# Mutations in a nanobody directed at ribonuclease P protein

The target was the protein component of ribonuclease P, the tRNA-processing enzyme, from Acidobacteriota. The site comprised mainly helical surface and adjoining loops.

Target sequence: MRPDPRLRKRSEFQLVYNRGMRVPGRFVVLFGLAHTGGACRLGITVSRKVGTAVVRNRARRRIRELFRRQPATSLFAGDVVVNARRACAGVRWSELEQDFTQCLARLVTKAARDASQSGC

Starting nanobody: QVQLQESGGGLVQPGGSLRLSCAASGRTSDIPLMSWFRQAPGKEREFVAVAFKIGGLTFYADSVQGRFTVSRDDAKNTVYLQMNSLKPEDTAVYYCAIRVLIGRYRSEDYWGQGTQVTVSA

Predicted starting complex, target first:
Amino acid sequence: MRPDPRLRKRSEFQLVYNRGMRVPGRFVVLFGLAHTGGACRLGITVSRKVGTAVVRNRARRRIRELFRRQPATSLFAGDVVVNARRACAGVRWSELEQDFTQCLARLVTKAARDASQSGC
Amino acid sequence: QVQLQESGGGLVQPGGSLRLSCAASGRTSDIPLMSWFRQAPGKEREFVAVAFKIGGLTFYADSVQGRFTVSRDDAKNTVYLQMNSLKPEDTAVYYCAIRVLIGRYRSEDYWGQGTQVTVSA
């Protein structure tokens, strides 16, 4: 049996947006809300302003593929929402991958800093 | 499970250098990040440095930026902390911590027992 690592409810997305840490990149913005013992779960948001349904779906597929390919999908113990910026669907894969990887590493580092300072 | 062994601590004069090592053994097939924390007497534990496997990315606390260098040897599952230009305020117990993948969607953090670094005249 395979657990589904996706955020499903609007309230879960809203909690990550309201309480999570924000890391803006060039082609994505990452939001992360840490929790203990949980699986890393992915949510994806793409505004209608990004483009047509075809363009938005391509952005979602690219973000899902980034998560599937990277060992980093488990680096953040918590919920991660990835917001695609306008260029996400069309930018060269290597640039998107670099941007995403840096943002995810920054998110993980911020969580570690916050935990040590708060005594968590 | 996973065992961490820190080494390299000691007593050093201000301006001196030390190199800390932390070797991971046991179930260590995928370690996406390795990090260093420290705790001075009477203070909360604080982040020092992190080395990510992916992209070779490293990050540092502001207080050690430019003086400390974190690195990793993945063949030995070992993380190092080269500490240069040491100051009395760097005196602390230094802990290594690693994040190990235990499944596709889960990870686990392991901590060492710590090694003492003392910087005094």

Initially, binder P32, L33, F52 and R99 surrounded target L75, while binder F47 and F59 lay along the helix containing target A105 to R113. The binder's CDR3 loop reached target P5, A39, C40 and S74. Both chains are numbered sequentially, not by an antibody scheme. All structures and effects were model predictions, and none was tested experimentally.

## Trial 1: R106T

R106T made predicted binding much weaker than that of the starting design. Binder R106, in CDR3, had rested against target A39, and with threonine the nanobody could not be placed reliably. A short, branched side chain may have suited this loop contact poorly.

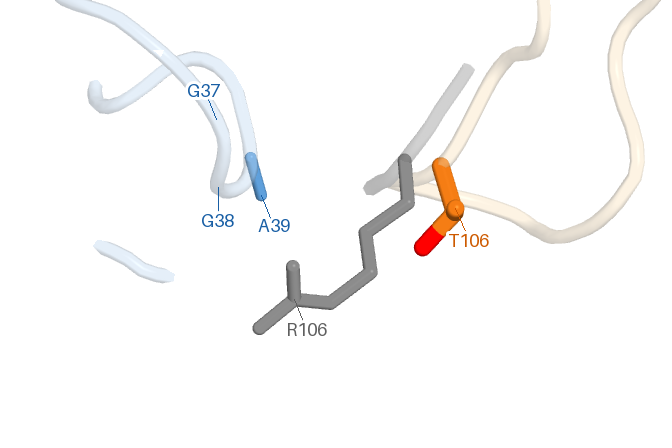
Binder R106T near target G37, G38 and A39, with the old side chain gray, the new one orange and target residues blue. Each close-up shows one of several predicted models, with close polar atoms joined by dashes; some don't hold up in repeat predictions, and the text doesn't count them.

## Trial 2: R106N

The predicted effect of R106N, also made in the starting design, was strongly negative. No dependable binding arrangement emerged. Asparagine, like threonine, lacks arginine's length and charge, so either property may have mattered, although the contact with target A39 alone hardly explained so large a loss.

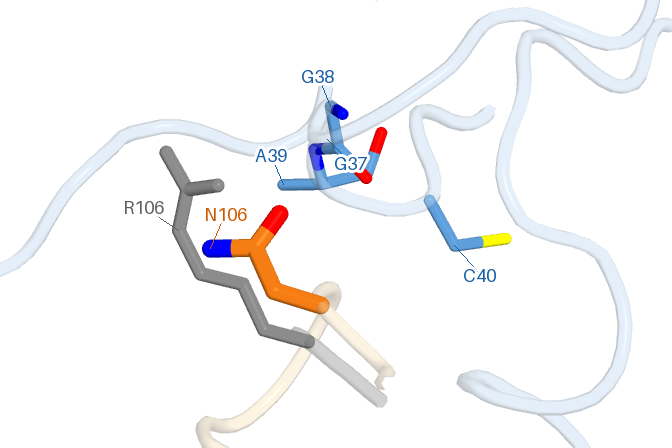
Binder R106N, superimposed on the earlier pose, near target G37, G38, A39 and C40.

## Trial 3: F52G/R99L

By the model, F52G/R99L was far less likely to bind than the starting design. Binder F52 had covered a hydrophobic patch of target L75, A105 and V108, while binder R99 touched L75 and hydrogen-bonded to its backbone. Glycine removed the ring, and a leucine side chain cannot form that bond. Either loss could explain the variant's uncertain placement.

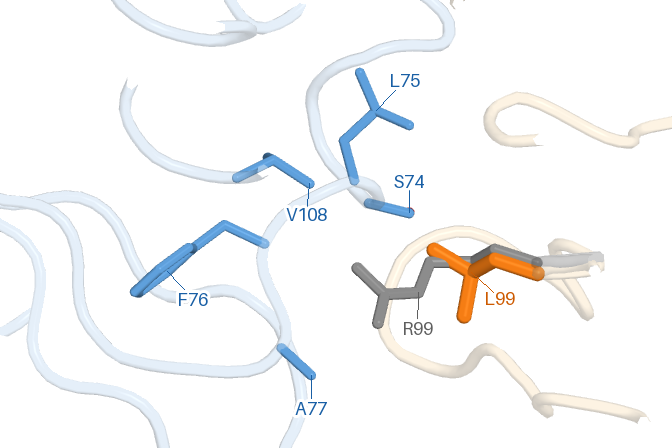
Binder R99L, superimposed on the earlier pose, near target S74 to A77 and V108.

## Trial 4: L33Y/R106N

L33Y/R106N greatly weakened predicted binding, and the starting design remained the best design so far. Binder L33 in CDR1 had contacted target L75, and binder R106 target A39; the variant had no convincing pose. Because R106N was already damaging alone, the effect of the larger, more polar tyrosine was unresolved.

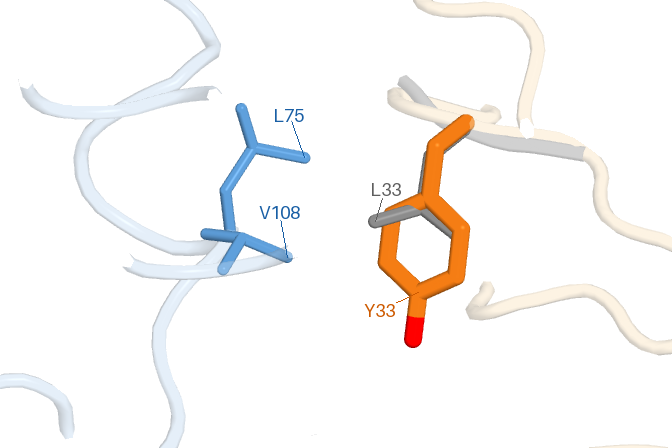
Binder L33Y, superimposed on the earlier pose, beside target L75 and V108.

## Trial 5: P32G/G55F

Predicted binding was stronger with P32G/G55F, and both mutations were carried forward. Binder G55 in CDR2 had made no consistent contact, whereas phenylalanine lay against target Q98 and T101. At binder position 32, glycine only grazed target L75, which proline had packed against. Elsewhere, binder L101 reached target L75, and binder R104 approached the like-charged target R68. Surface buried by the new ring plausibly outweighed any costs, but neither mutation was tested alone.

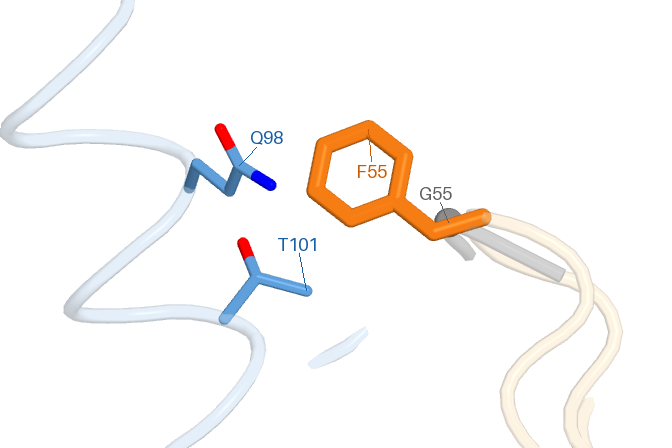
Binder G55F beside target Q98 and T101.

## Trial 6: L33W/Y105H

L33W/Y105H had a large negative predicted effect relative to the trial 5 design. Binder Y105 had nestled among target D4, P5, A39 and F67, hydrogen-bonding to D4 and, through its backbone, to target C40 and S74. The variant could not be positioned with confidence. Histidine may have filled that space poorly, or tryptophan may have crowded target L75 where binder L33 had fitted.

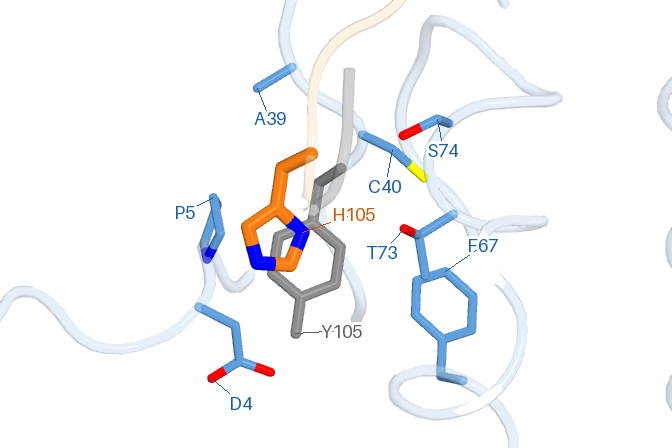
Binder Y105H among target D4, P5, A39, C40, F67, T73 and S74.

## Trial 7: R99F/S107H

With R99F/S107H, predicted binding became much weaker. The side chains of binder R99 and S107 had hydrogen-bonded to the backbone of target L75 and S74, respectively. Phenylalanine cannot make such a bond, and histidine is much bulkier than serine, so either could account for the lack of a reliable pose.

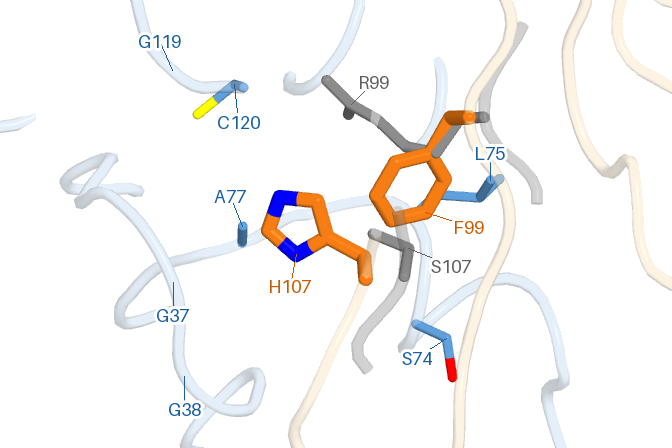
Binder R99F/S107H, superimposed on the earlier pose, near target residues including G38, S74, L75 and A77.

## Trial 8: L101R

L101R made the nanobody more likely to bind, by the model, and was retained. Binder L101 had touched target P71, S74 and L75; arginine kept the P71 and S74 contacts. Binder Y105 gained packing against target R68 and T73, while the backbones of binder R104 and Y105 lost hydrogen bonds to target S74. Arginine's long aliphatic stem could substitute for leucine, but no salt bridge appeared, and the contacts did not clearly explain the gain.

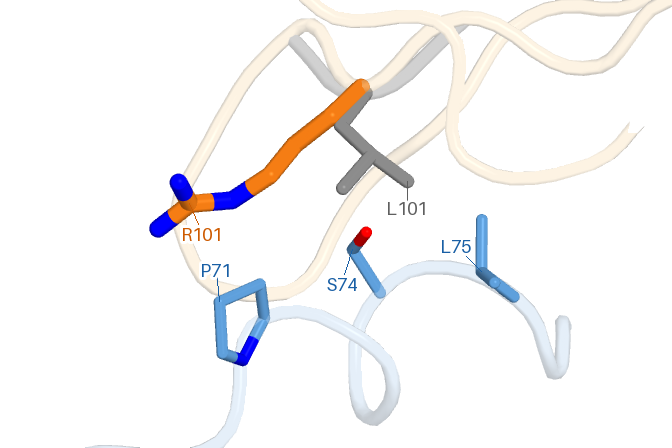
Binder L101R beside target P71, S74 and L75.

## Trial 9: F55Y/Y105E

Predicted binding of F55Y/Y105E was far weaker than that of the trial 8 design. Binder Y55 preserved the contacts with target Q98 and T101. Binder E105, however, only brushed target P3 and A72, abandoning the tyrosine's broad packing and its backbone bond to target C40. The nanobody shifted, separating its L33 and F52 from target L75. Replacing the ring with an acid near target D4 seemed the likelier cause.

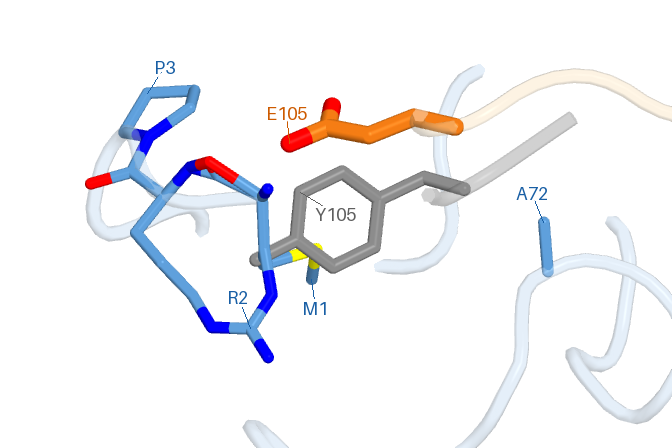
Binder Y105E near target M1, R2, P3 and A72, with the earlier binder superimposed on the new pose.

## Trial 10: I54V/G103E

The predicted effect of I54V/G103E was positive, and this variant became the best design so far. Binder V54 kept isoleucine's contact with target T101 and added target A72. Binder G103 had scarcely reached target S74, whereas glutamate formed a salt bridge with target R2. Binder S107 also gained hydrogen bonds to S74. Charge pairing offered a plausible explanation, though its contribution was not separated from that of valine.

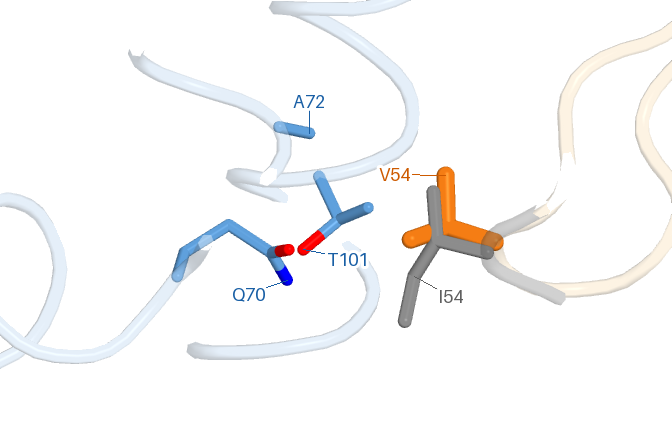
Binder I54V beside target Q70, A72 and T101.

## Trial 11: F55N/R99Y

F55N/R99Y left the nanobody much less likely to bind in the model. Its placement became uncertain. Asparagine removed the ring that had covered target Q98 and T101, and tyrosine probably could not reproduce arginine's bond to the backbone of target L75. The two effects could not be distinguished.

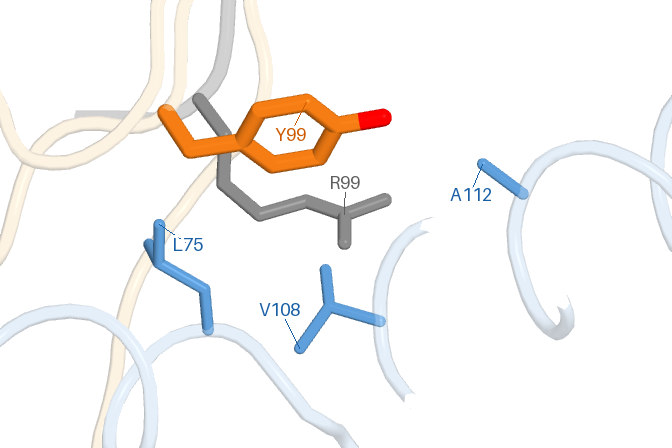
Binder R99Y near target L75, V108 and A112.

## Trial 12: Y105P

Y105P alone sharply weakened predicted binding. Binder Y105 had packed against target P5, F67 and R68 and paired with the backbone of target C40; proline touched only target P5 and A39. The nanobody moved, and its L33, F52 and R99 lost their packing with target L75, although binder R104 gained a salt bridge to target D4. Proline lacks both an aromatic ring and a backbone NH, which probably unseated the loop.

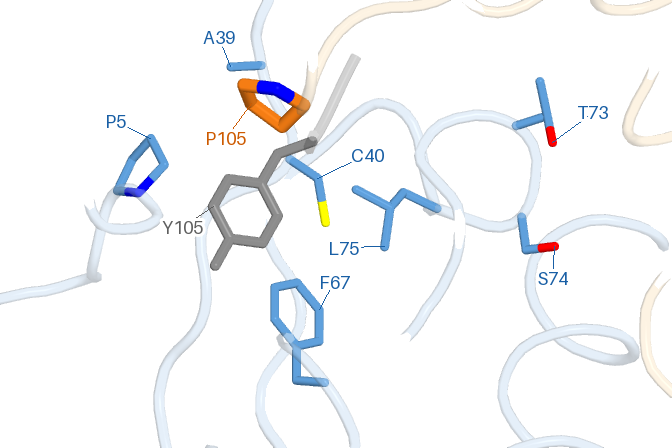
Binder Y105P near target P5, A39, C40, F67 and T73 to L75.

## Trial 13: L33F/S107G

For L33F/S107G, the predicted effect was negative. Binder F33 contacted target T73, S74 and V108 instead of L75, and binder G107 lost all of serine's hydrogen bonds to target S74. A new bond from binder R106 to the backbone of target G37 apparently did not compensate. Either the altered packing or the missing hydroxyl could have been responsible.

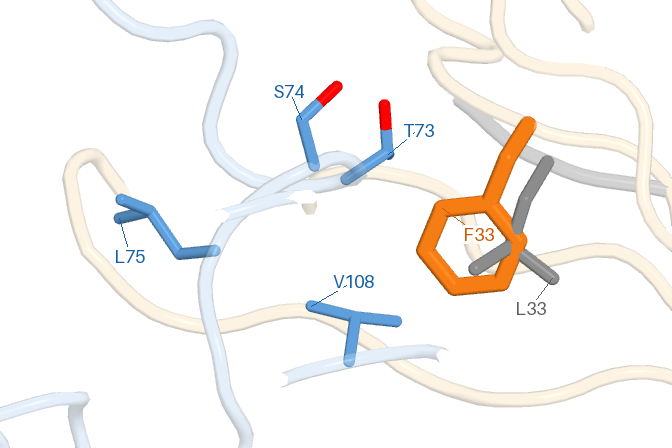
Binder L33F among target T73, S74, L75 and V108.

## Trial 14: V54I/R101L

V54I/R101L restored two starting residues and gave much weaker predicted binding than the trial 10 design. Binder I54 kept target T101 but exchanged target A72 for P71, while binder L101 made no stable contact where arginine had met target P71 and S74. Binder F52, Y105 and R106 lost target L75, R68 and G38, respectively. This agreed with the preference for arginine in trial 8, although isoleucine may have contributed.

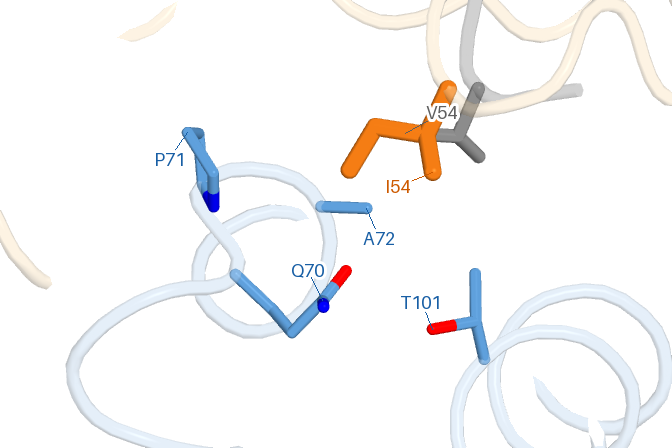
Binder V54I beside target Q70, P71, A72 and T101.

## Trial 15: F55Y/L57F

Predicted binding was essentially unchanged by F55Y/L57F, and the pair was not retained. Binder Y55 kept target Q98 and T101 and added packing and a hydrogen bond with target E97. Binder F57 extended leucine's contact with target Q102 to T101 and A105. The added contacts brought no evident benefit, perhaps because burying polar surface also carries a cost.

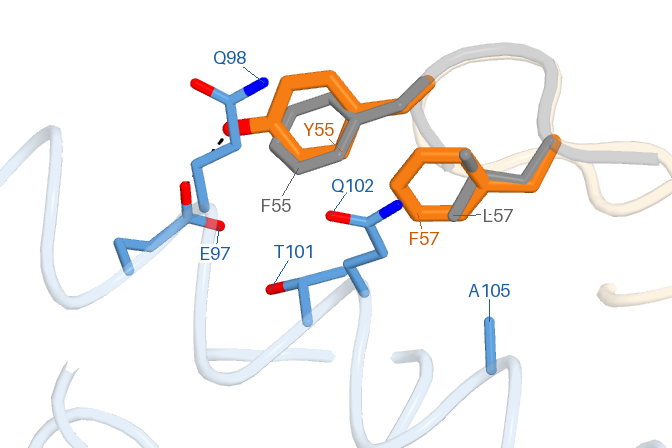
Binder F55Y/L57F along target E97, Q98, T101, Q102 and A105.

## Final design and target preferences

The best design overall came from trial 10 and carried P32G/I54V/G55F/L101R/G103E. Its predicted binding was much stronger than at the start, and its interface was modelled with confidence.

Final sequence: QVQLQESGGGLVQPGGSLRLSCAASGRTSDIGLMSWFRQAPGKEREFVAVAFKVFGLTFYADSVQGRFTVSRDDAKNTVYLQMNSLKPEDTAVYYCAIRVRIERYRSEDYWGQGTQVTVSA

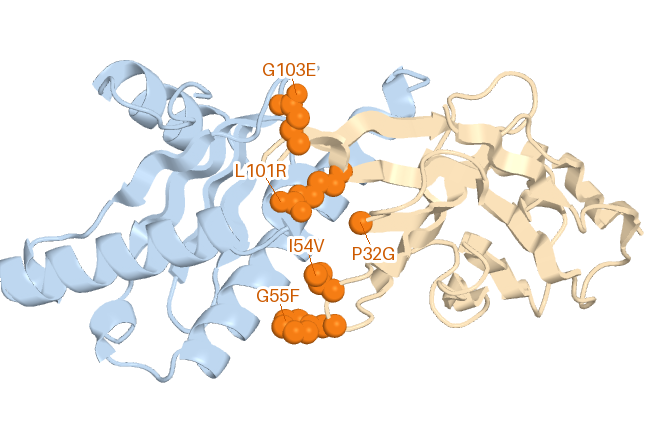
The final complex, with the target pale blue, the binder pale orange and side chains that differ from the start as orange spheres.

The predictions favored hydrophobic cover of target L75 by binder L33 and F52, flanked by hydrogen bonds from binder R99 and S107 to the target backbone. Along the helix from target Q98 to R113, they favored nonpolar or aromatic side chains: binder F47, V54, F55, L57 and F59, with Y55/F57 tolerated. In CDR3, the preferred binder had arginine at 101 and 106, glutamate at 103 facing target R2, and tyrosine at 105 against target P5, F67 and R68.

The clearest changes to avoid in the binder, by the model, were proline at 105 and threonine or asparagine at 106. Aromatic residues at 33, histidine or glutamate at 105, and replacement of F52, R99 or S107 were also disfavored, although that evidence came only from paired mutations.